The starting design was a 122-residue nanobody modelled against a helix and the neighbouring loops of a bacterial methylated-DNA–protein-cysteine methyltransferase. All structures and effects on binding described here were computed, not measured.

Target sequence: MYYNYLPSPLGLIEIAANEQGLTAVSFCTAATQPCSEQPLLLAAKTQLAAYFGKELTEFDLPLAASGTAFQQQVWRALTGVPYGRTASYRDIAIAIANPKGVRAVGLANSKNPLAIIVPCHRVIGANGTLTGYAGGLDKKAWLLQHEEVTGLKW

Starting binder sequence: EVQLLESGGGLVQPGGSLRLSCAASGFPMRYYRMSWVRQAPGKGPEWVSGINVNGGTTYYADSVKGRFTISRDNSKNTLYLQMNSLRAEDTAVYYCAKTLRSRGGGFKVLYRGQGTLVTVSS

Folding the sequences together gives this model.
Amino acid sequence: MYYNYLPSPLGLIEIAANEQGLTAVSFCTAATQPCSEQPLLLAAKTQLAAYFGKELTEFDLPLAASGTAFQQQVWRALTGVPYGRTASYRDIAIAIANPKGVRAVGLANSKNPLAIIVPCHRVIGANGTLTGYAGGLDKKAWLLQHEEVTGLKW
Amino acid sequence: EVQLLESGGGLVQPGGSLRLSCAASGFPMRYYRMSWVRQAPGKGPEWVSGINVNGGTTYYADSVKGRFTISRDNSKNTLYLQMNSLRAEDTAVYYCAKTLRSRGGGFKVLYRGQGTLVTVSS
Repeated sequence: MYYNYLPSPLGLIEIAANEQGLTAVSFCTAATQPCSEQPLLLAAKTQLAAYFGKELTEFDLPLAASGTAFQQQVWRALTGVPYGRTASYRDIAIAIANPKGVRAVGLANSKNPLAIIVPCHRVIGANGTLTGYAGGLDKKAWLLQHEEVTGLKW
Repeated sequence: EVQLLESGGGLVQPGGSLRLSCAASGFPMRYYRMSWVRQAPGKGPEWVSGINVNGGTTYYADSVKGRFTISRDNSKNTLYLQMNSLRAEDTAVYYCAKTLRSRGGGFKVLYRGQGTLVTVSS
């Protein structure tokens, strides 16, 4: 497991990778692991920095996060929600052909290990309300405003 | 040192085919979206085609869709462009590039090679 860190407008971001892909992108308060110059981590830092600089709208990085088959299905569907757009939890449930699984989708969304890159922040309540985010609702609101999402109840 | 080295250009008649190759060195290509960009004489650069890190999604400018095929072999650190049904307007220097996908569907070039000339002429 290799680690590196990126300062951001949302604080310090920890990025983790193995030989197959990125395993985690997390908000943290301090670096607790030695930094690695592993090339995938450098590519991830480049793309995240470009995202915060409004120069990137679509991530393209190999992902290798651990999770159940259902979680992987949900996380894959999340990547289909475009920059600057949102989806409801029901929309994601329908996209994975499990329209009755809205609560399970919400749980899988909350367990997303790859913040920002897998855009769980783009999934919102059906009435435009913000609900749950691993880094807190302030970060979710910030990311949506950064992407110029409109029509939300702040 | 990061390098992208294009090859396979040349003179070809209209309707002909060429296959371009791009050998990457100094970085593992498998971590980057790659593109072909071309620049015709006296014109600005034009994005031609792109491919995601694992090769599962490909993108084409309308001007080449159906005629060009982008592919990659990450084990060989190599990008390809198969160009079929070539036309005079395809005449350009073709560049291999590391790119990011930007807002509005545009592409930001992080790094490009020196290019290979393709001339389509009778």

Residues were numbered sequentially along each chain, not by an antibody scheme. In the binder's CDR1, Pro28, Tyr31 and Tyr32 covered target Pro39, Leu40, Ala43 and Pro62, while Arg33 formed salt bridges with target Glu58 and Asp60. Val53 of CDR2 rested on target Asp60 and Leu61, and CDR3 ran along the target loop from Glu55 to Glu58. Each trial was made from, and compared with, the best design so far, termed the parent. All substitutions were in the binder.

In trial 1, following Val53→Ile, predicted binding was greatly enhanced. Isoleucine kept the backbone hydrogen bond to target Asp60 and the packing against Asp60 and Leu61, and also reached Pro62. Its extra carbon probably filled nonpolar space, outweighing the lost contact between binder Leu100 and target Gln47. This variant became the parent.

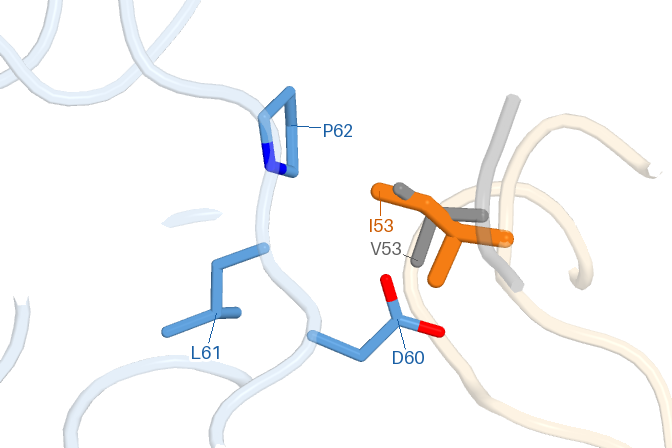
Val53→Ile, with the old side chain in gray, the new one in orange, and target Asp60, Leu61 and Pro62 in blue. The close-ups each come from a single predicted structure, whose polar contacts are dashed; only those that persist from model to model count as bonds in the text.

In trial 2, Pro28→Leu left the nanobody a much weaker predicted binder. Proline had rested against target Pro39, whereas the leucine variant could not be placed reliably. The rigid ring may have helped to shape CDR1.

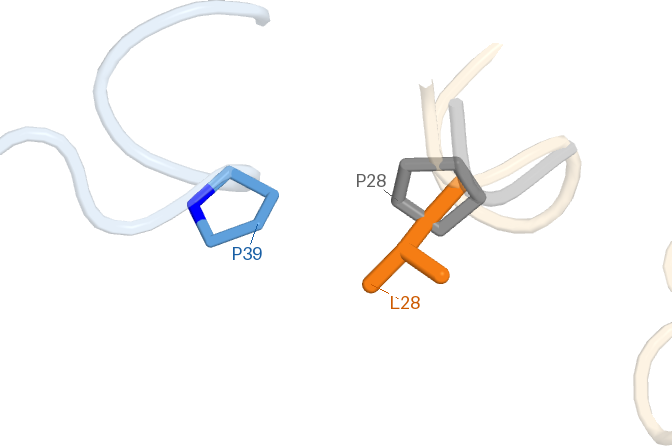
Pro28→Leu beside target Pro39.

For trial 3, Pro28→Ala + Ile53→Thr, the computed effect was strongly unfavorable for binding. Alanine only grazed target Pro39. Threonine added a hydrogen bond to target Asp60 but gave up Leu61 and Pro62. Both sites lost nonpolar contact, so neither could be blamed alone.

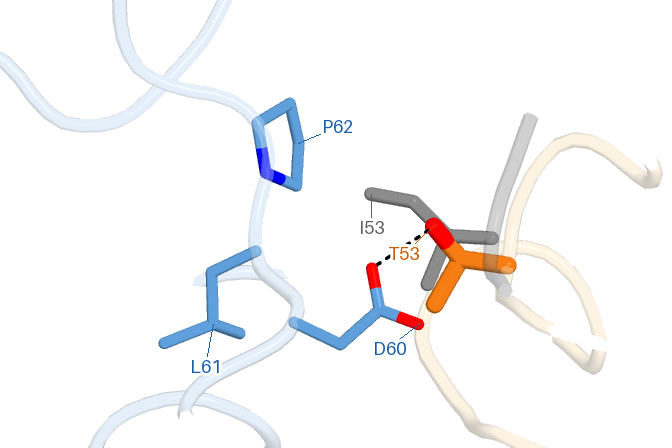
Ile53→Thr with target Asp60, Leu61 and Pro62.

The Ile53→Leu form in trial 4 was predicted to grip the target far less tightly. Leucine lost target Pro62 and the backbone hydrogen bond to Asp60, although binder Leu100 regained target Gln47. Because the two side chains are isomers, shape appeared to matter beyond hydrophobicity.

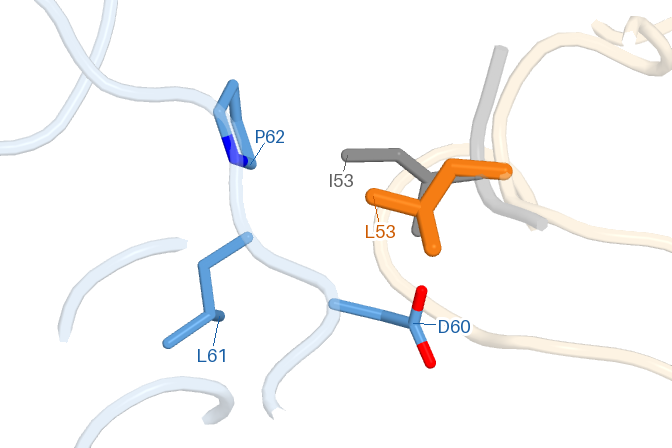
Ile53→Leu with target Asp60, Leu61 and Pro62.

When it came to Tyr31→Met in trial 5, modelled binding got much worse. Tyrosine had lain across target Pro39, Leu40 and Pro62, and no dependable binding geometry emerged with methionine. A flexible chain was probably a poor replacement for a flat aromatic face against proline rings.

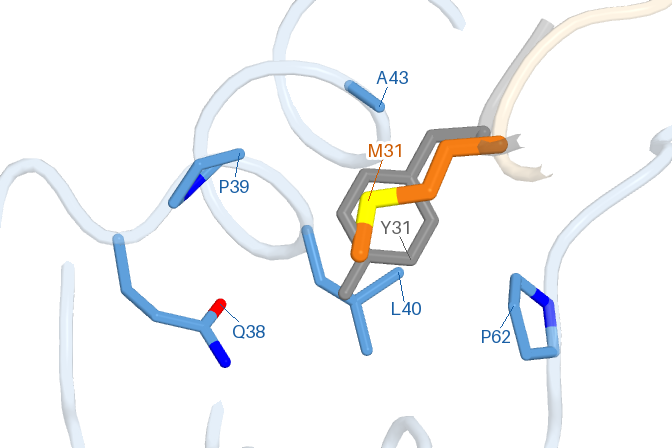
Tyr31→Met with target Pro39, Leu40, Ala43 and Pro62.

In trial 6, following Tyr32→Trp + Ser102→Lys, predicted binding was enhanced. The larger tryptophan ring kept target Ala43 and extended along the helix to Thr46. Lysine lay against target Glu55, but the backbone hydrogen bond that serine had made to Thr57 disappeared. The two contributions were not separated, and both substitutions were carried forward.

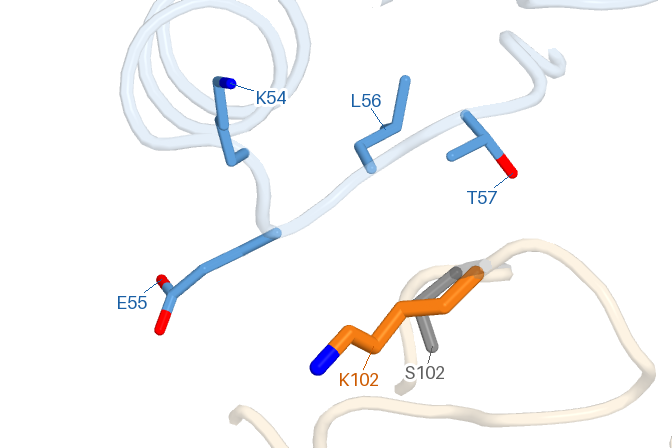
Ser102→Lys beside target Lys54, Glu55, Leu56 and Thr57.

In trial 7, Lys102→Gly made the nanobody a stronger predicted binder. Glycine gave up target Glu55 and restored the backbone hydrogen bond to Thr57. Binder Arg33 gained a hydrogen bond to the backbone of target Glu58, and binder Asn52 met target Asp60. Binder Arg103 traded a backbone hydrogen bond to target Thr57 for a hydrogen bond to Tyr83. Glycine's conformational freedom may have let the loops settle more closely. The new parent carried Trp32, Ile53 and Gly102.

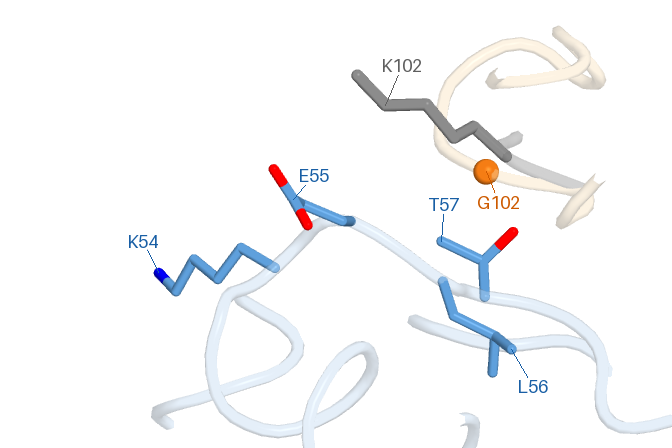
Lys102→Gly beside target Lys54, Glu55, Leu56 and Thr57.

For trial 8, Arg33→Trp, the computed effect on binding was highly unfavorable. Tryptophan still touched target Asp60 but lost the salt bridges to it and to Glu58, along with the bond to the Glu58 backbone. Binder Asn52 also left target Asp60. Aromatic bulk apparently could not replace positive charge at this acidic patch.

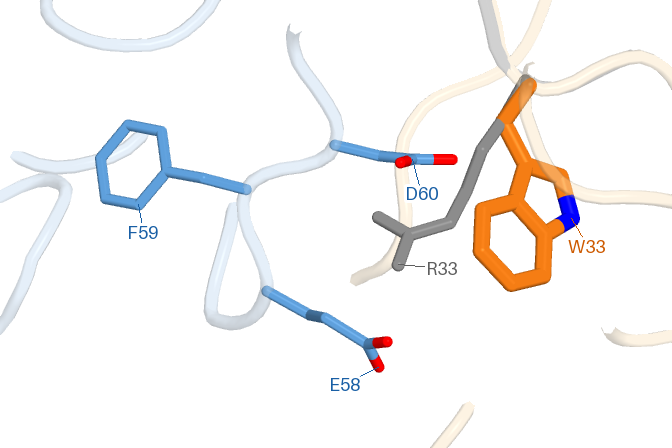
Arg33→Trp with target Glu58, Phe59 and Asp60.

The Gly102→Arg + Arg103→Ser form in trial 9 was predicted to hold the target less tightly. Arg102 gained a salt bridge to target Glu55, and Ser103 a backbone hydrogen bond to target Thr57. Removing Arg103 relieved a close approach to the like-charged target Lys54, but sacrificed contact with Tyr83 and a salt bridge to Glu148. The contacts that binder Arg33 and Asn52 had gained in trial 7 also vanished, and together the losses seemed to outweigh the gains.

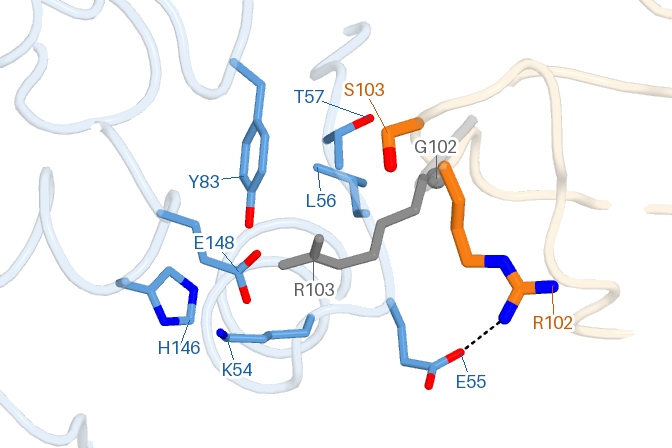
Gly102→Arg + Arg103→Ser with target Lys54, Glu55, Thr57, Tyr83 and Glu148.

With Ile53→Thr + Leu100→Val in trial 10, modelled binding got worse. Threonine again exchanged target Leu61 and Pro62 for a hydrogen bond to Asp60, while valine preserved contact with target Leu56. Binder Tyr31 and Trp32 gained contacts on the target helix, and binder Asn52 lost target Asp60. Reduced packing by Thr53 was a plausible cause, but was not isolated.

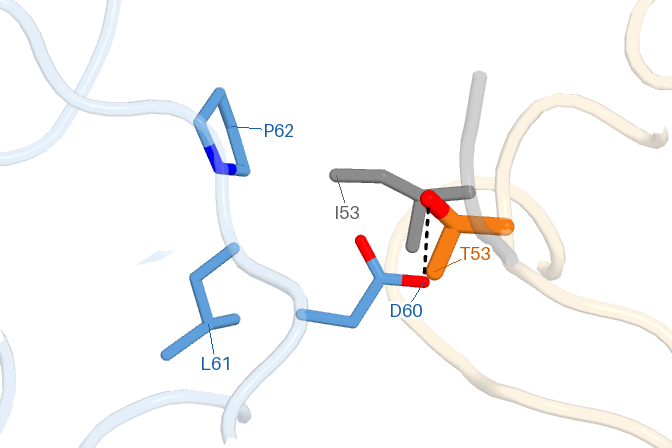
Ile53→Thr beside target Asp60, Leu61 and Pro62.

In trial 11, following Tyr31→Lys, predicted binding was sharply reduced. As with methionine, the complex could not be modelled with confidence. Loss of the ring over target Pro39, Leu40 and Pro62 was the likely common cause, and a charge would be expected to suit that nonpolar surface poorly.

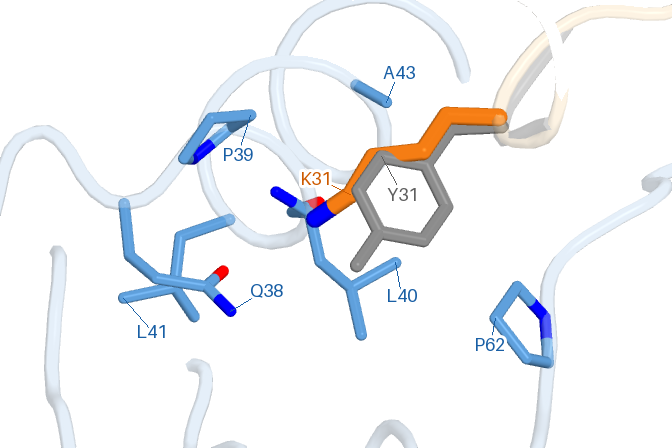
Tyr31→Lys superimposed on the parent's pose, with target Pro39, Leu40, Ala43 and Pro62.

In trial 12, Arg33→Tyr + Leu110→Ser left a far weaker predicted binder. Tyrosine hydrogen-bonded to target Glu58 and touched Asp60 but formed no salt bridges, and binder Asn52 lost its contact. Leu110 had only brushed target Thr46, and serine made no consistent contact. Trial 8 suggested that the missing charge mattered, although an effect of Ser110 could not be excluded.

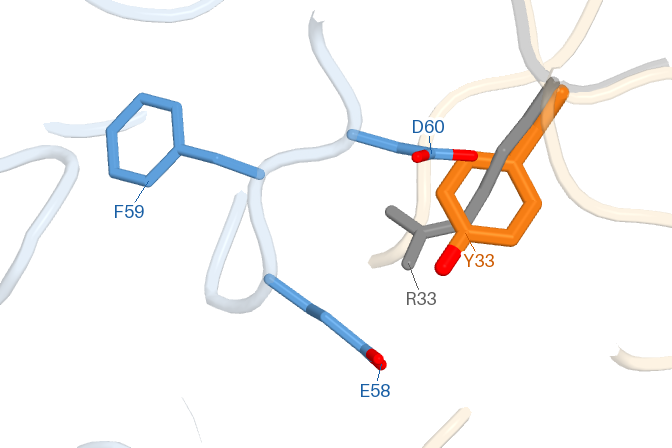
Arg33→Tyr with target Glu58, Phe59 and Asp60.

For trial 13, Ile53→Leu on the current parent, the computed effect was unfavorable for binding. This time leucine retained the backbone hydrogen bond to target Asp60 but still missed Pro62, and binder Arg33 and Asn52 lost their trial 7 gains. Valine, threonine and leucine had all failed to reach target Pro62, which pointed to that contact as isoleucine's advantage.

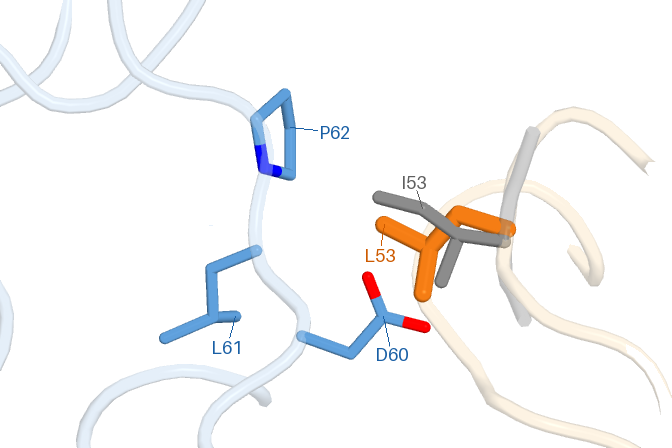
Ile53→Leu beside target Asp60, Leu61 and Pro62.

The Arg101→His form in trial 14 was predicted to grip less tightly. Histidine kept the main-chain pairing with target Thr57 and hydrogen-bonded to Glu58, but lost the salt bridge and main-chain pairing with Glu58. Binder Arg33 and Asn52 again lost their added contacts. A shorter, mostly neutral side chain probably matched the carboxylate less well.

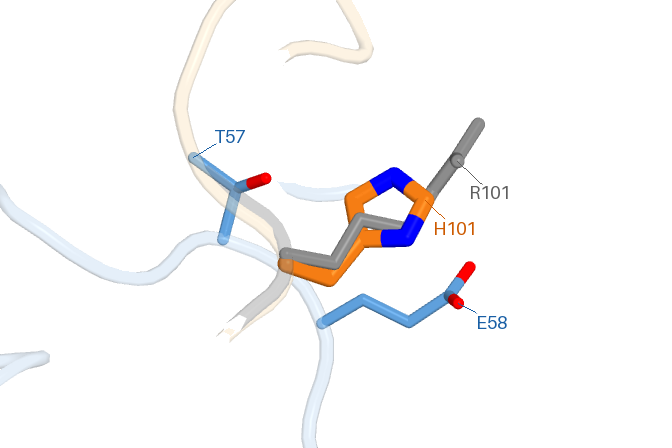
Arg101→His with target Thr57 and Glu58.

When it came to Gly102→Asp in trial 15, modelled binding got much worse. The backbone hydrogen bond to target Thr57 survived, but binder Arg33 and Arg103 lost hydrogen bonds to the target's Glu58 backbone and Tyr83, respectively. Repulsion from nearby target Glu55 or reduced backbone freedom may have contributed.

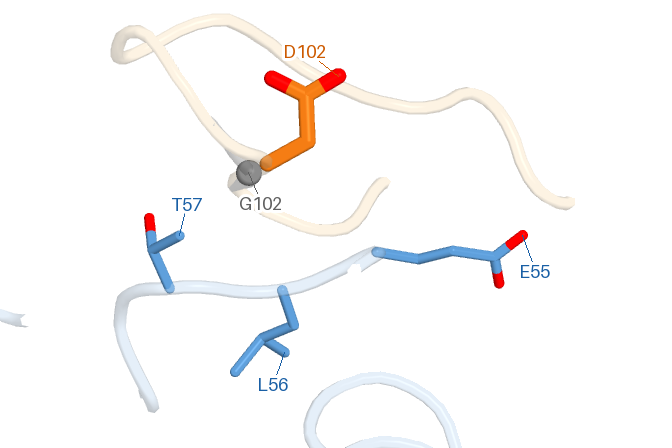
Gly102→Asp with target Glu55, Leu56 and Thr57.

In trial 16, following Phe107→Trp, predicted binding was essentially unaltered. Neither ring made lasting contact with the target, which probably explained the tolerance, although binder Arg103 lost its hydrogen bond to target Tyr83. The parent was retained.

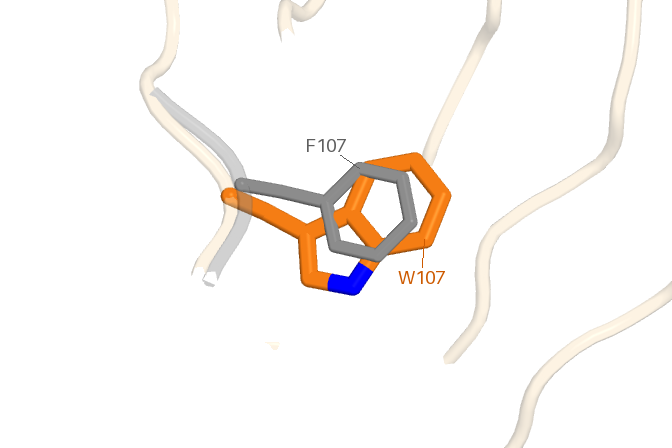
Phe107→Trp, with no target residue near enough to be drawn.

The best design overall was that of trial 7, which differed from the start by Tyr32→Trp + Val53→Ile + Ser102→Gly. It ranked far above the start in predicted binding, and its interface was modelled with confidence.

Final binder sequence: EVQLLESGGGLVQPGGSLRLSCAASGFPMRYWRMSWVRQAPGKGPEWVSGININGGTTYYADSVKGRFTISRDNSKNTLYLQMNSLRAEDTAVYYCAKTLRGRGGGFKVLYRGQGTLVTVSS

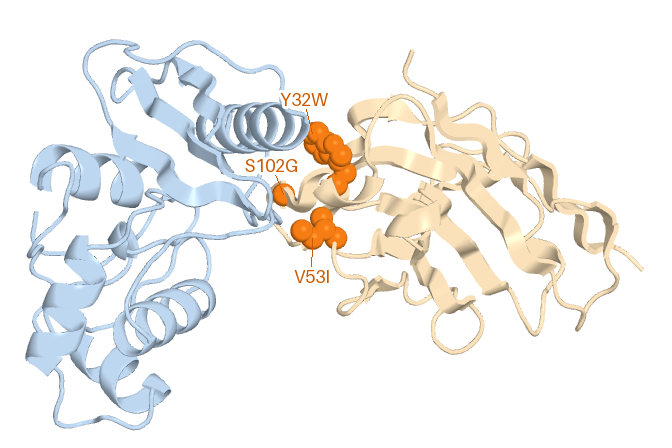
The final complex, with the target in pale blue, the binder in pale orange, and the side chains that differ from the start as orange spheres.

The predictions favored a binder that matched both the nonpolar and the acidic parts of this site. Against target Pro39, Leu40, Leu61 and Pro62, they favored proline at binder position 28, an aromatic tyrosine at 31 and isoleucine at 53. Binder Trp32 extended contact along the helix, although it was never tested alone. Against target Glu58 and Asp60, they favored arginine at binder positions 33 and 101, with a small, flexible Gly102 bonding through its backbone to target Thr57. Binder Arg103 and Lys108 supplied further salt bridges, to target Glu148 and Glu55 respectively, whose individual value was not established. The changes to avoid, by these predictions, were replacing the binder's rings at 28 or 31, reshaping Ile53 or making it polar, removing the positive charge at 33 or 101, and placing an acid at 102.